Side-chain substitutions in a nanobody against a fungal AP complex subunit

The nanobody covers a helical face of its target, a fungal AP complex mu/sigma subunit domain-containing protein, together with neighbouring loops and the tail of the chain. This surface mixes hydrophobic and charged side chains with accessible backbone.

Target sequence: MISAFFIFNQKGEVLISRLYRTDLKRSIADVFRIQVISNSDVRSPIITLGSTSFFHVRVNNVYLMAVTKNNANAALVFEFIYKFMNIARSYFGKVDEESVRNNFVLIYELIDGKQPF

Starting nanobody: QVQLQESGGGLVQAGGSLRLSCAASGRTDSTIRSGWFRKAPGKEREFVAAINDIIGIIYYADSVKGRFAFSRDNAKNTVYLQMNSLKPEDTAVYYCVALSIRIISGGDFELTDYWGQGTQVTVSS

Structure prediction before any mutation:
């Protein structure tokens, strides 16, 4: 189960933030900025620190990140990110910082975790 | 357009198990929520279980939590409801539901729900 979802710009600034667990703080976004954006040697799409895994995908000038706890199925997590990207491309034509900033309402509708429907 | 077909309903004794299936066809790439509702005679339609297809969070009604398990096979465009420890109170028609997004010009969108025909589950005491 995804515990958080983020979209960052190229500088690592948060464009979209959704936390699904009360034991996670928004400051976990700093882990991504340090471990991925500031680290030119990162090749893995998954970073694991303790019990927490950070799944990340770059598309154009933004980064998408899903955060999980132990026992997450990596293939399923990437399927969720892929599903988001396909719907966003269908709606915006292109997934980039400008498109994200112009379409917050749709993005938050897609990633809302509070209600089933 | 999404078409949904349920299967796996039937008659079972209390304490038994059933697995419901819902195969989806059509424009399934636009589905953002998938789930199950049920309708018993004399009662309002009741939420059972669902997944947010974008973030993978699974939801259960309190009345079924711990007894029912939702799962999904994306390769087959099929969702499942494993129902264990069935009770007479679980007797209902079970409906598969999908919520899909459609893009409208001008930066707007619409949400449309699609429903299957339903499958009867009967739990005898």
């Amino acid at each position: 189960m995804i515990s958080a979802f983020f979209i960052f710009n190229q500088k690592g600034e948060v464009l979209i933030s959704r936390l699904y667990r009360t034991d996670l703080k928004r400051s976990i976004a700093d882990v991504f900025r340090i471990q991925v954006i500031s680290n030119s040697d990162v090749r893995s799409p998954i970073i694991t620190l303790g019990s927490t895994s950070f799944f990340h995908v770059r598309v154009n000038n933004v980064y998408l990140m899903a955060v999980t706890k132990n026992n997450a199925n990596a293939a399923l997590v990437f399927e969720f990110i892929y599903k988001f990207m396909n719907i966003a491309r269908s709606y915006f034509g292109k997934v980039d910082e400008e498109s994200v900033r112009n379409n917050f309402v749709l993005i938050y509708e897609l990633i809302d975790g509070k209600q089933p429907f | 357009q999404v078409q949904l077909q349920e299967s796996g309903g039937g008659l079972v004794q209390a304490g038994g198990s059933l697995r419901l299936s819902c195969a989806a066809s059509g424009r399934t790439d636009s589905t953002i929520r998938s789930g199950w509702f049920r309708k018993a005679p004399g009662k309002e339609r009741e939420f059972v279980a669902a997944i947010n297809d974008i973030i993978g969070i699974i939801y259960y009604a309190d009345s079924v939590k711990g007894r029912f398990a939702f799962s999904r096979d994306n390769a087959k465009n099929t969702v499942y409801l494993q129902m264990n420890s069935l009770k007479p109170e679980d007797t209902a028609v079970y409906y598969c539901v999908a919520l899909s997004i459609r893009i409208i010009s001008g930066g707007d969108f619409e949400l449309t729900d699609y429903w299957g025909q339903g499958t009867q589950v009967t739990v005898s005491s």

Residues are numbered sequentially along each chain, rather than by an antibody scheme. Every structure and effect here comes from comparing computed models of the complex, and none has been measured. Each mutant is built on the best design so far, initially the starting nanobody.

With Gly35→Asp and Ile103→Met, the complex is predicted to be far looser than with the starting design. The binder's Gly35, in CDR1, grazes target Phe117, while Ile103, in CDR3, rests against target Ser90 and Tyr91. The mutant has no reliable pose, so its contacts are unknown. A charge beside the Phe117 ring could be costly, but the two substitutions cannot be judged separately, and neither is kept.

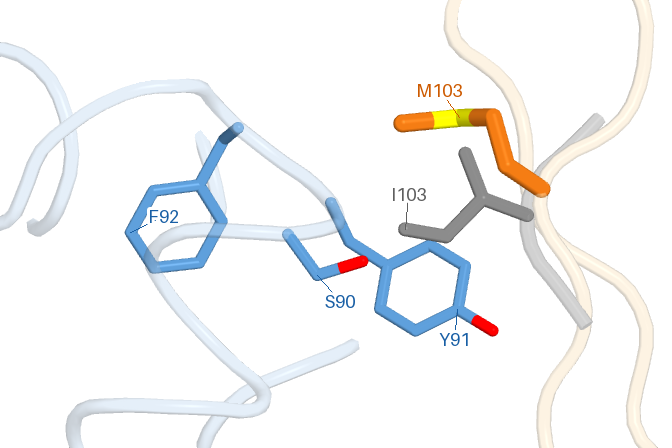
Ile103→Met beside target Ser90, Tyr91 and Phe92, with the old side chain in gray, the new one in orange and the target's residues in blue. Throughout, dashed lines are the polar contacts of just the one model drawn; only those that persist from model to model count as bonds in the text.

For the Leu111→Met mutant, predicted affinity stays about level. Either side chain at this CDR3 position lies against target Glu109, although the binder's Phe109 loses its own contact with that glutamate. The two similarly sized hydrophobic residues seem to do much the same job, and leucine stays.

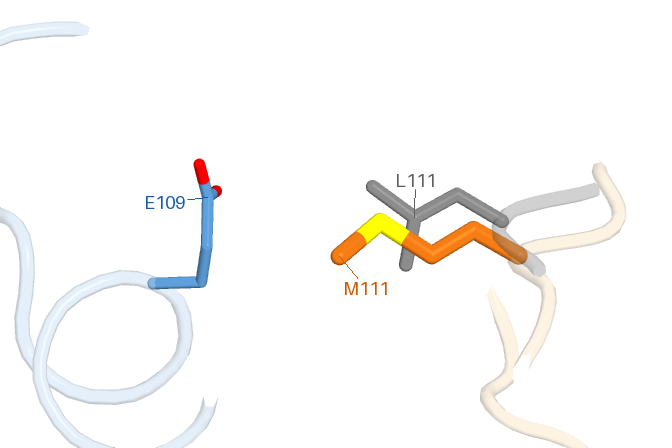
Leu111→Met next to target Glu109.

Once Ile54→Trp and Gly56→His are in CDR2, affinity is expected to be lower. The binder's Ile54 nestles among target Lys83, Phe84 and Leu110, and Gly56 just brushes target Phe80. Both replacements add bulk and may crowd the helices, though the mutant cannot be placed with enough certainty to tell. Both are dropped.

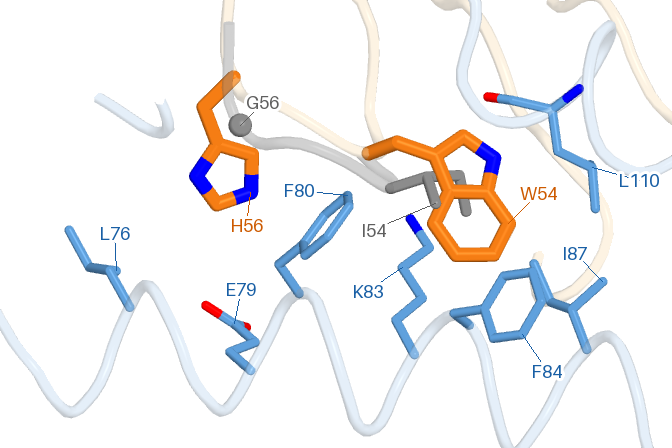
Ile54→Trp and Gly56→His near target Phe80, Lys83, Phe84 and Leu110.

The complex bearing Gly56→Val and Ile101→Val is likely looser than with the best design so far. The binder's Ile101, in CDR3, makes only glancing contact with target Ile87, Leu106 and Leu110, and valine has less reach. At position 56, a branched residue may restrict a backbone that glycine leaves flexible. With no dependable pose, these remain guesses, and the pair is discarded.

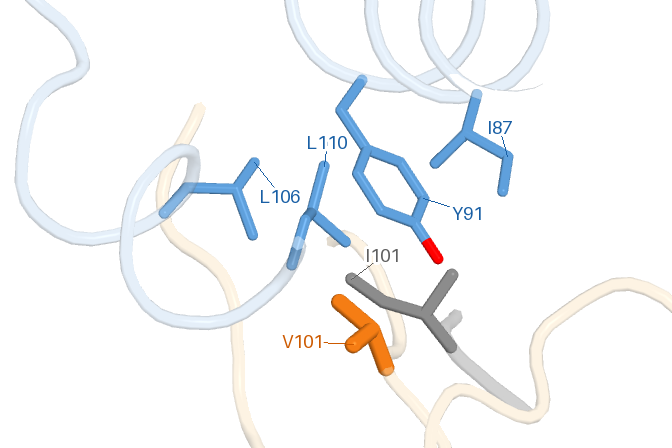
Ile101→Val with target Ile87, Tyr91, Leu106 and Leu110.

For the mutant combining Ala50→Trp and Gly56→Trp, computed affinity falls. The binder's Ala50, in CDR2, touches target Phe117 with just a methyl group, so an indole may not fit. The pose is again uncertain, and neither substitution is retained. All the Gly56 replacements so far fare worse, but each comes with a second substitution that could be responsible.

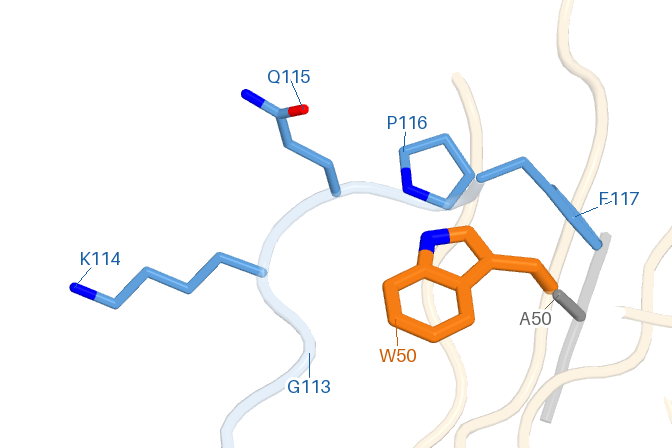
Ala50→Trp beside the target's tail, from Gly113 to Phe117.

Once Ile103→Leu is in the sequence, predicted affinity is higher. Leucine gives up the contact with target Ser90 but stays on Tyr91, and the binder's Ile101 now settles against target Leu106. Moving the side-chain branch away from the backbone may let CDR3 sit more snugly on the helices. This mutant becomes the best design so far.

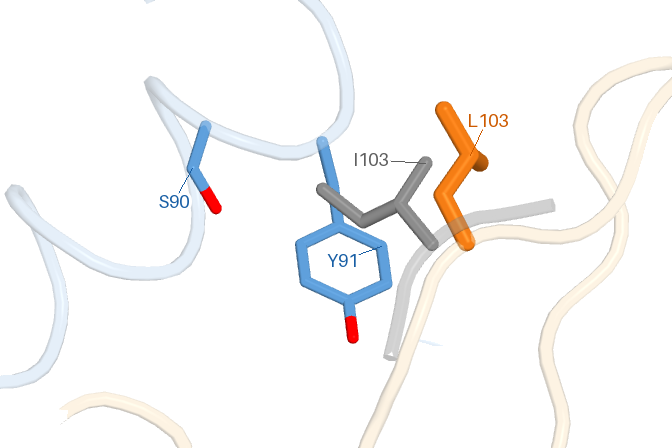
Ile103→Leu beside target Ser90 and Tyr91.

With Ser34→Met and Ile54→Asp, the complex is predicted to be much looser than with the best design so far. The binder's Ser34, in CDR1, lies at the fringe of target Phe117. Aspartate at position 54 would bring a charge to the greasy patch around target Phe84 and Leu110, a plausible penalty even with Lys83 nearby. No trustworthy pose emerges, the methionine may also contribute, and both are set aside.

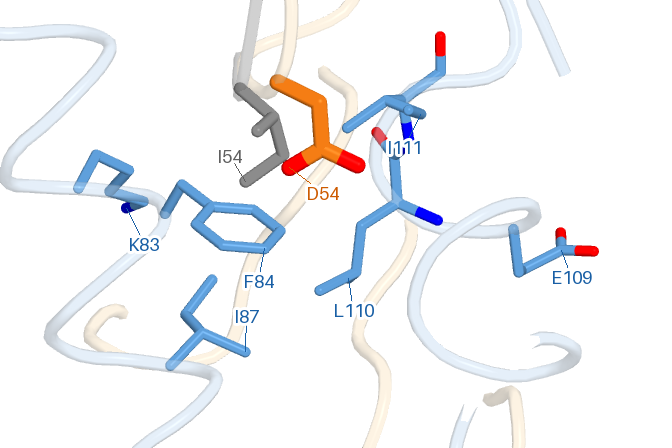
Ile54→Asp, overlaid on the earlier design's pose, near target Lys83, Phe84, Ile87 and Leu110.

For the mutant with Ile57→Gly and Gly107→Ala, modelled affinity falls steeply. The binder's Ile57, in CDR2, leans on target Tyr20, while Gly107, in CDR3, skims target Asn103. Glycine at position 57 removes the side chain that covers the tyrosine and may loosen the loop. An unresolved pose and the paired substitution leave that explanation unconfirmed, and neither is kept.

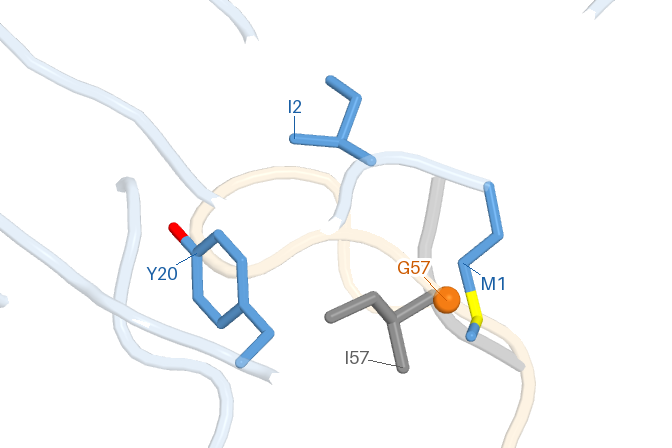
Ile57→Gly, overlaid on the earlier design's pose, with target Met1, Ile2 and Tyr20.

Once Leu99→Arg and Gly107→Thr are in CDR3, affinity is expected to be much higher. Arginine lies against target Phe117, as leucine did, and threonine lightly touches target Asn102 as well as Asn103. These modest differences do not explain so large a gain. Arginine can interact favorably with an aromatic ring, and threonine might steady the loop, but neither can be credited alone. Both join Leu103 in the best design so far.

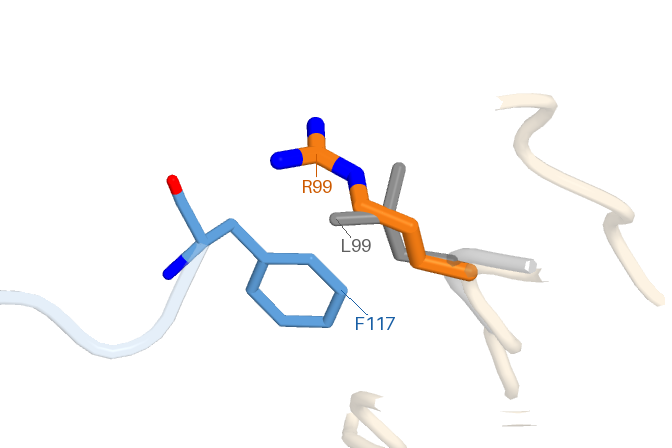
Leu99→Arg next to target Phe117.

The complex bearing Ile54→Ser is likely far looser than with the best design so far. Serine loses the packing against target Lys83, Phe84 and Leu110 and merely grazes Phe80. Hydrogen bonds vanish elsewhere too, from binder Thr31 to target Lys83, binder Arg33 to target Leu110, and binder Arg102 to target Tyr91. This suggests that Ile54 helps position the other loops, and it is retained.

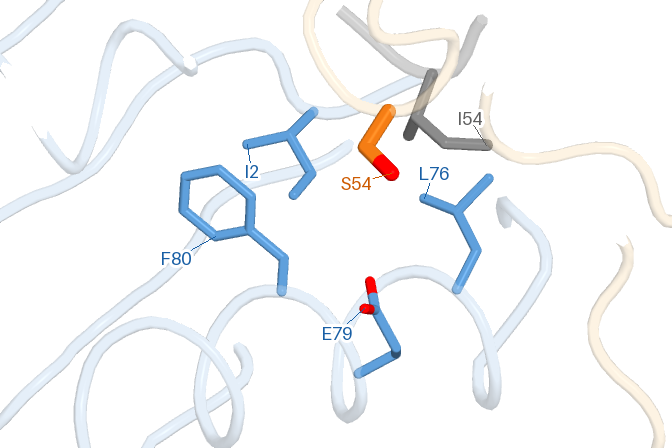
Ile54→Ser, with the old binder overlaid on the new pose, near target Ile2, Leu76, Glu79 and Phe80.

For the Phe109→Arg mutant, predicted affinity falls. This CDR3 phenylalanine spans target Tyr91, Val105, Leu106 and Glu109. Arginine keeps Tyr91 and forms a salt bridge with Glu109, but leaves Val105 and Leu106. The binder's Ile101 also loses target Leu106, and its Leu103 loses a backbone hydrogen bond to target Tyr91. The salt bridge apparently cannot repay the lost packing, so phenylalanine stays.

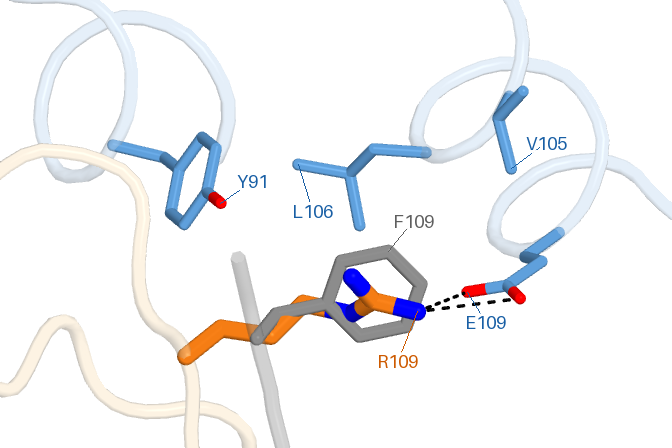
Phe109→Arg among target Tyr91, Val105, Leu106 and Glu109.

Once Ile54→Tyr is in the sequence, computed affinity is much lower. No convincing pose is found to replace the isoleucine's fit against target Lys83, Phe84 and Leu110. Together with the serine result, this suggests that shape matters here as well as hydrophobicity, since a larger aromatic residue does not serve either. Tyrosine is not adopted.

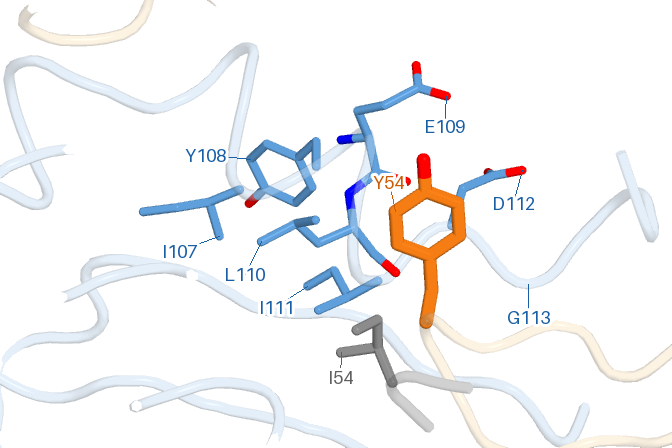
Ile54→Tyr, overlaid on the earlier design's pose, beside target residues Ile107 to Gly113.

With Tyr59→Gln, the complex is predicted to be looser than with the best design so far. This CDR2 tyrosine hydrogen-bonds to the backbone of target Gly113 and lies along Gly113, Gln115 and Pro116. Glutamine keeps that bond and adds one to the Lys114 backbone, but packs only against Pro116. The binder's Arg33 also loses its bonds to the backbone of target Leu110 and Pro116. The flat ring probably helps hold the target's tail in place, and it is kept.

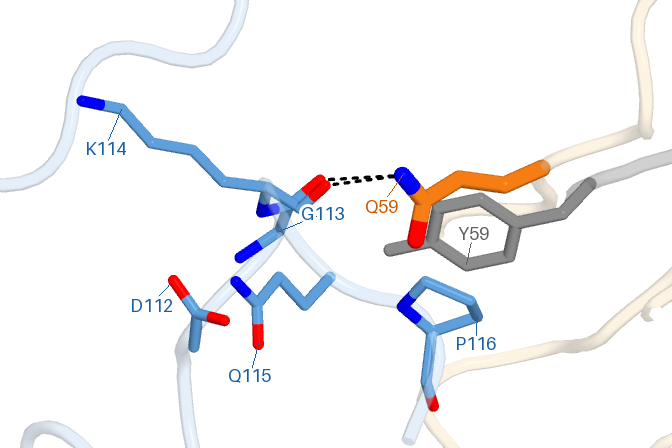
Tyr59→Gln alongside target residues Asp112 to Pro116.

For the mutant pairing Ile54→Phe with Tyr59→Trp, modelled affinity drops sharply. Tryptophan preserves the tyrosine's contacts and adds target Lys114, while phenylalanine trades target Phe84 for Ile87. The backbone of binder Asp29 and Thr31 no longer bonds to target Lys83, and binder Arg33 loses its bond to target Leu110. Given the other results at position 54, phenylalanine is the likelier cause, though it is not tested alone. Neither is carried forward.

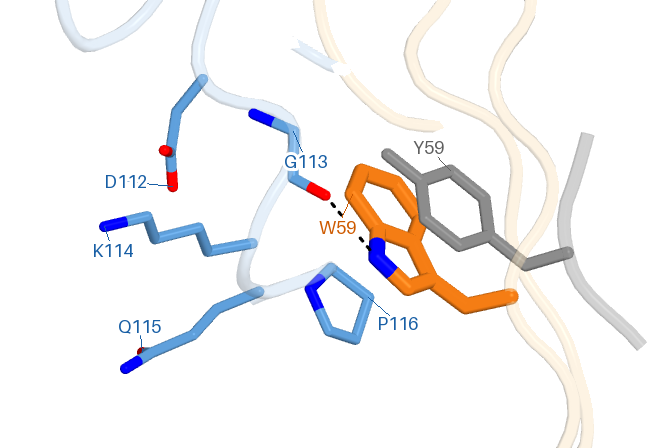
Tyr59→Trp alongside target residues Asp112 to Pro116.

Once Val97→Trp is at the base of CDR3, affinity is expected to be far lower. Tryptophan touches target Phe117, as valine does, but the binder's Arg33 and Ala50 both lose contact with that ring. The bulky indole probably displaces Phe117 from its pocket, so valine remains.

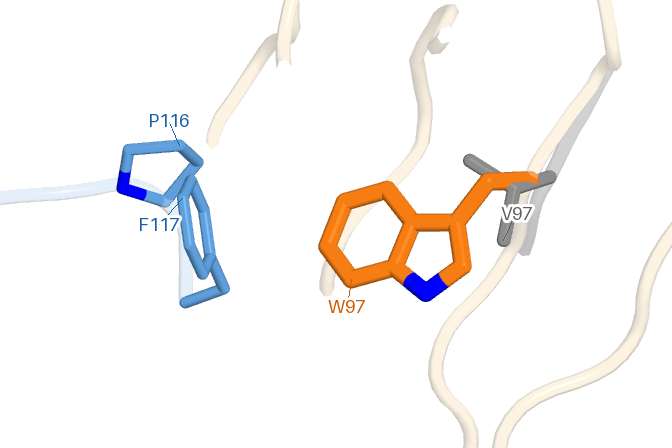
Val97→Trp next to target Pro116 and Phe117.

The complex bearing Arg33→Tyr and Ile101→Met is likely much looser than with the best design so far. The binder's Arg33, in CDR1, hydrogen-bonds to the backbone of target Glu109, Leu110 and Pro116. Tyrosine keeps only the Glu109 bond, although it packs against Pro116 and Phe117. Methionine extends the contacts of position 101 to target Glu109 and Leu110, but CDR1 loses its bonds to target Lys83 and its packing against Leu110. The added packing seems not to offset these losses, whichever substitution causes them, and both are dropped.

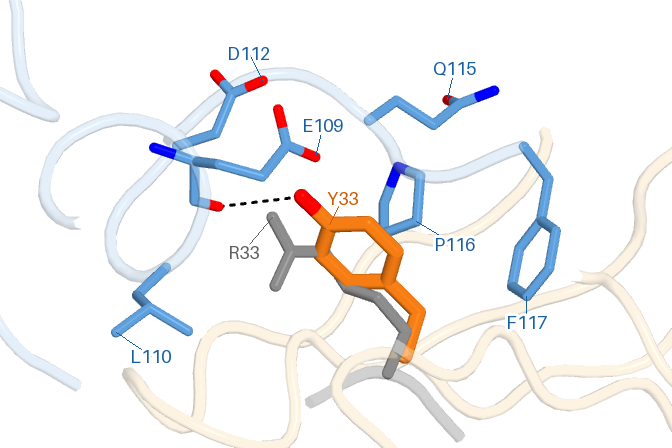
Arg33→Tyr near target Glu109, Leu110, Pro116 and Phe117.

The best design overall carries Leu99→Arg, Ile103→Leu and Gly107→Thr, all in CDR3. It is predicted to bind far more tightly than the starting nanobody, with a confidently modelled interface.

Final sequence: QVQLQESGGGLVQAGGSLRLSCAASGRTDSTIRSGWFRKAPGKEREFVAAINDIIGIIYYADSVKGRFAFSRDNAKNTVYLQMNSLKPEDTAVYYCVARSIRLISGTDFELTDYWGQGTQVTVSS

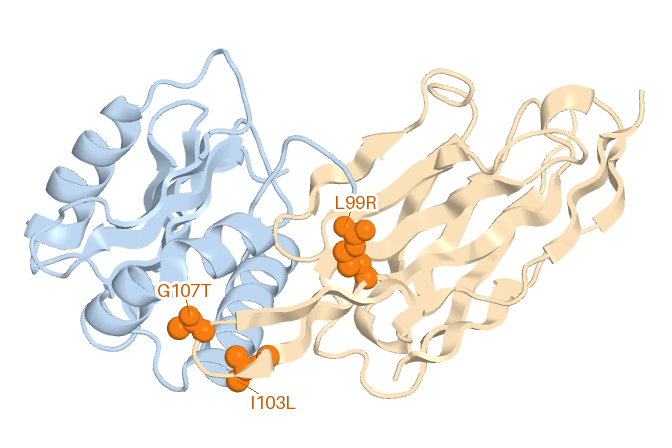
The whole final complex, with the target in pale blue, the binder in pale orange and the side chains that differ from the start as orange spheres.

On the target's helices, the predictions favor well-fitted hydrophobic side chains. Isoleucine suits binder position 54, against target Lys83, Phe84 and Leu110, and every mutant with a smaller, charged or aromatic residue there fares worse. Around target Tyr91 and Leu106, the favored binder residues are Leu103 and Phe109, accompanied by Ile101 and by CDR3 backbone bonds to Tyr91. Binder position 111 tolerates leucine or methionine.

At the target's tail, the predictions favor an uncrowded pocket for Phe117, lined by binder Arg33, Phe37, Phe47, Ala50, Val97 and Arg99, the last supported only in combination with Thr107. The target's backbone from Glu109 to Pro116 appears to want hydrogen-bond partners such as binder Arg33, Asn52 and Tyr59, with the tyrosine also supplying a flat packing surface. The models argue against adding bulk beside Phe117, disturbing the CDR1 bonds to target Lys83, and trading broad packing for an extra salt bridge or hydrogen bond.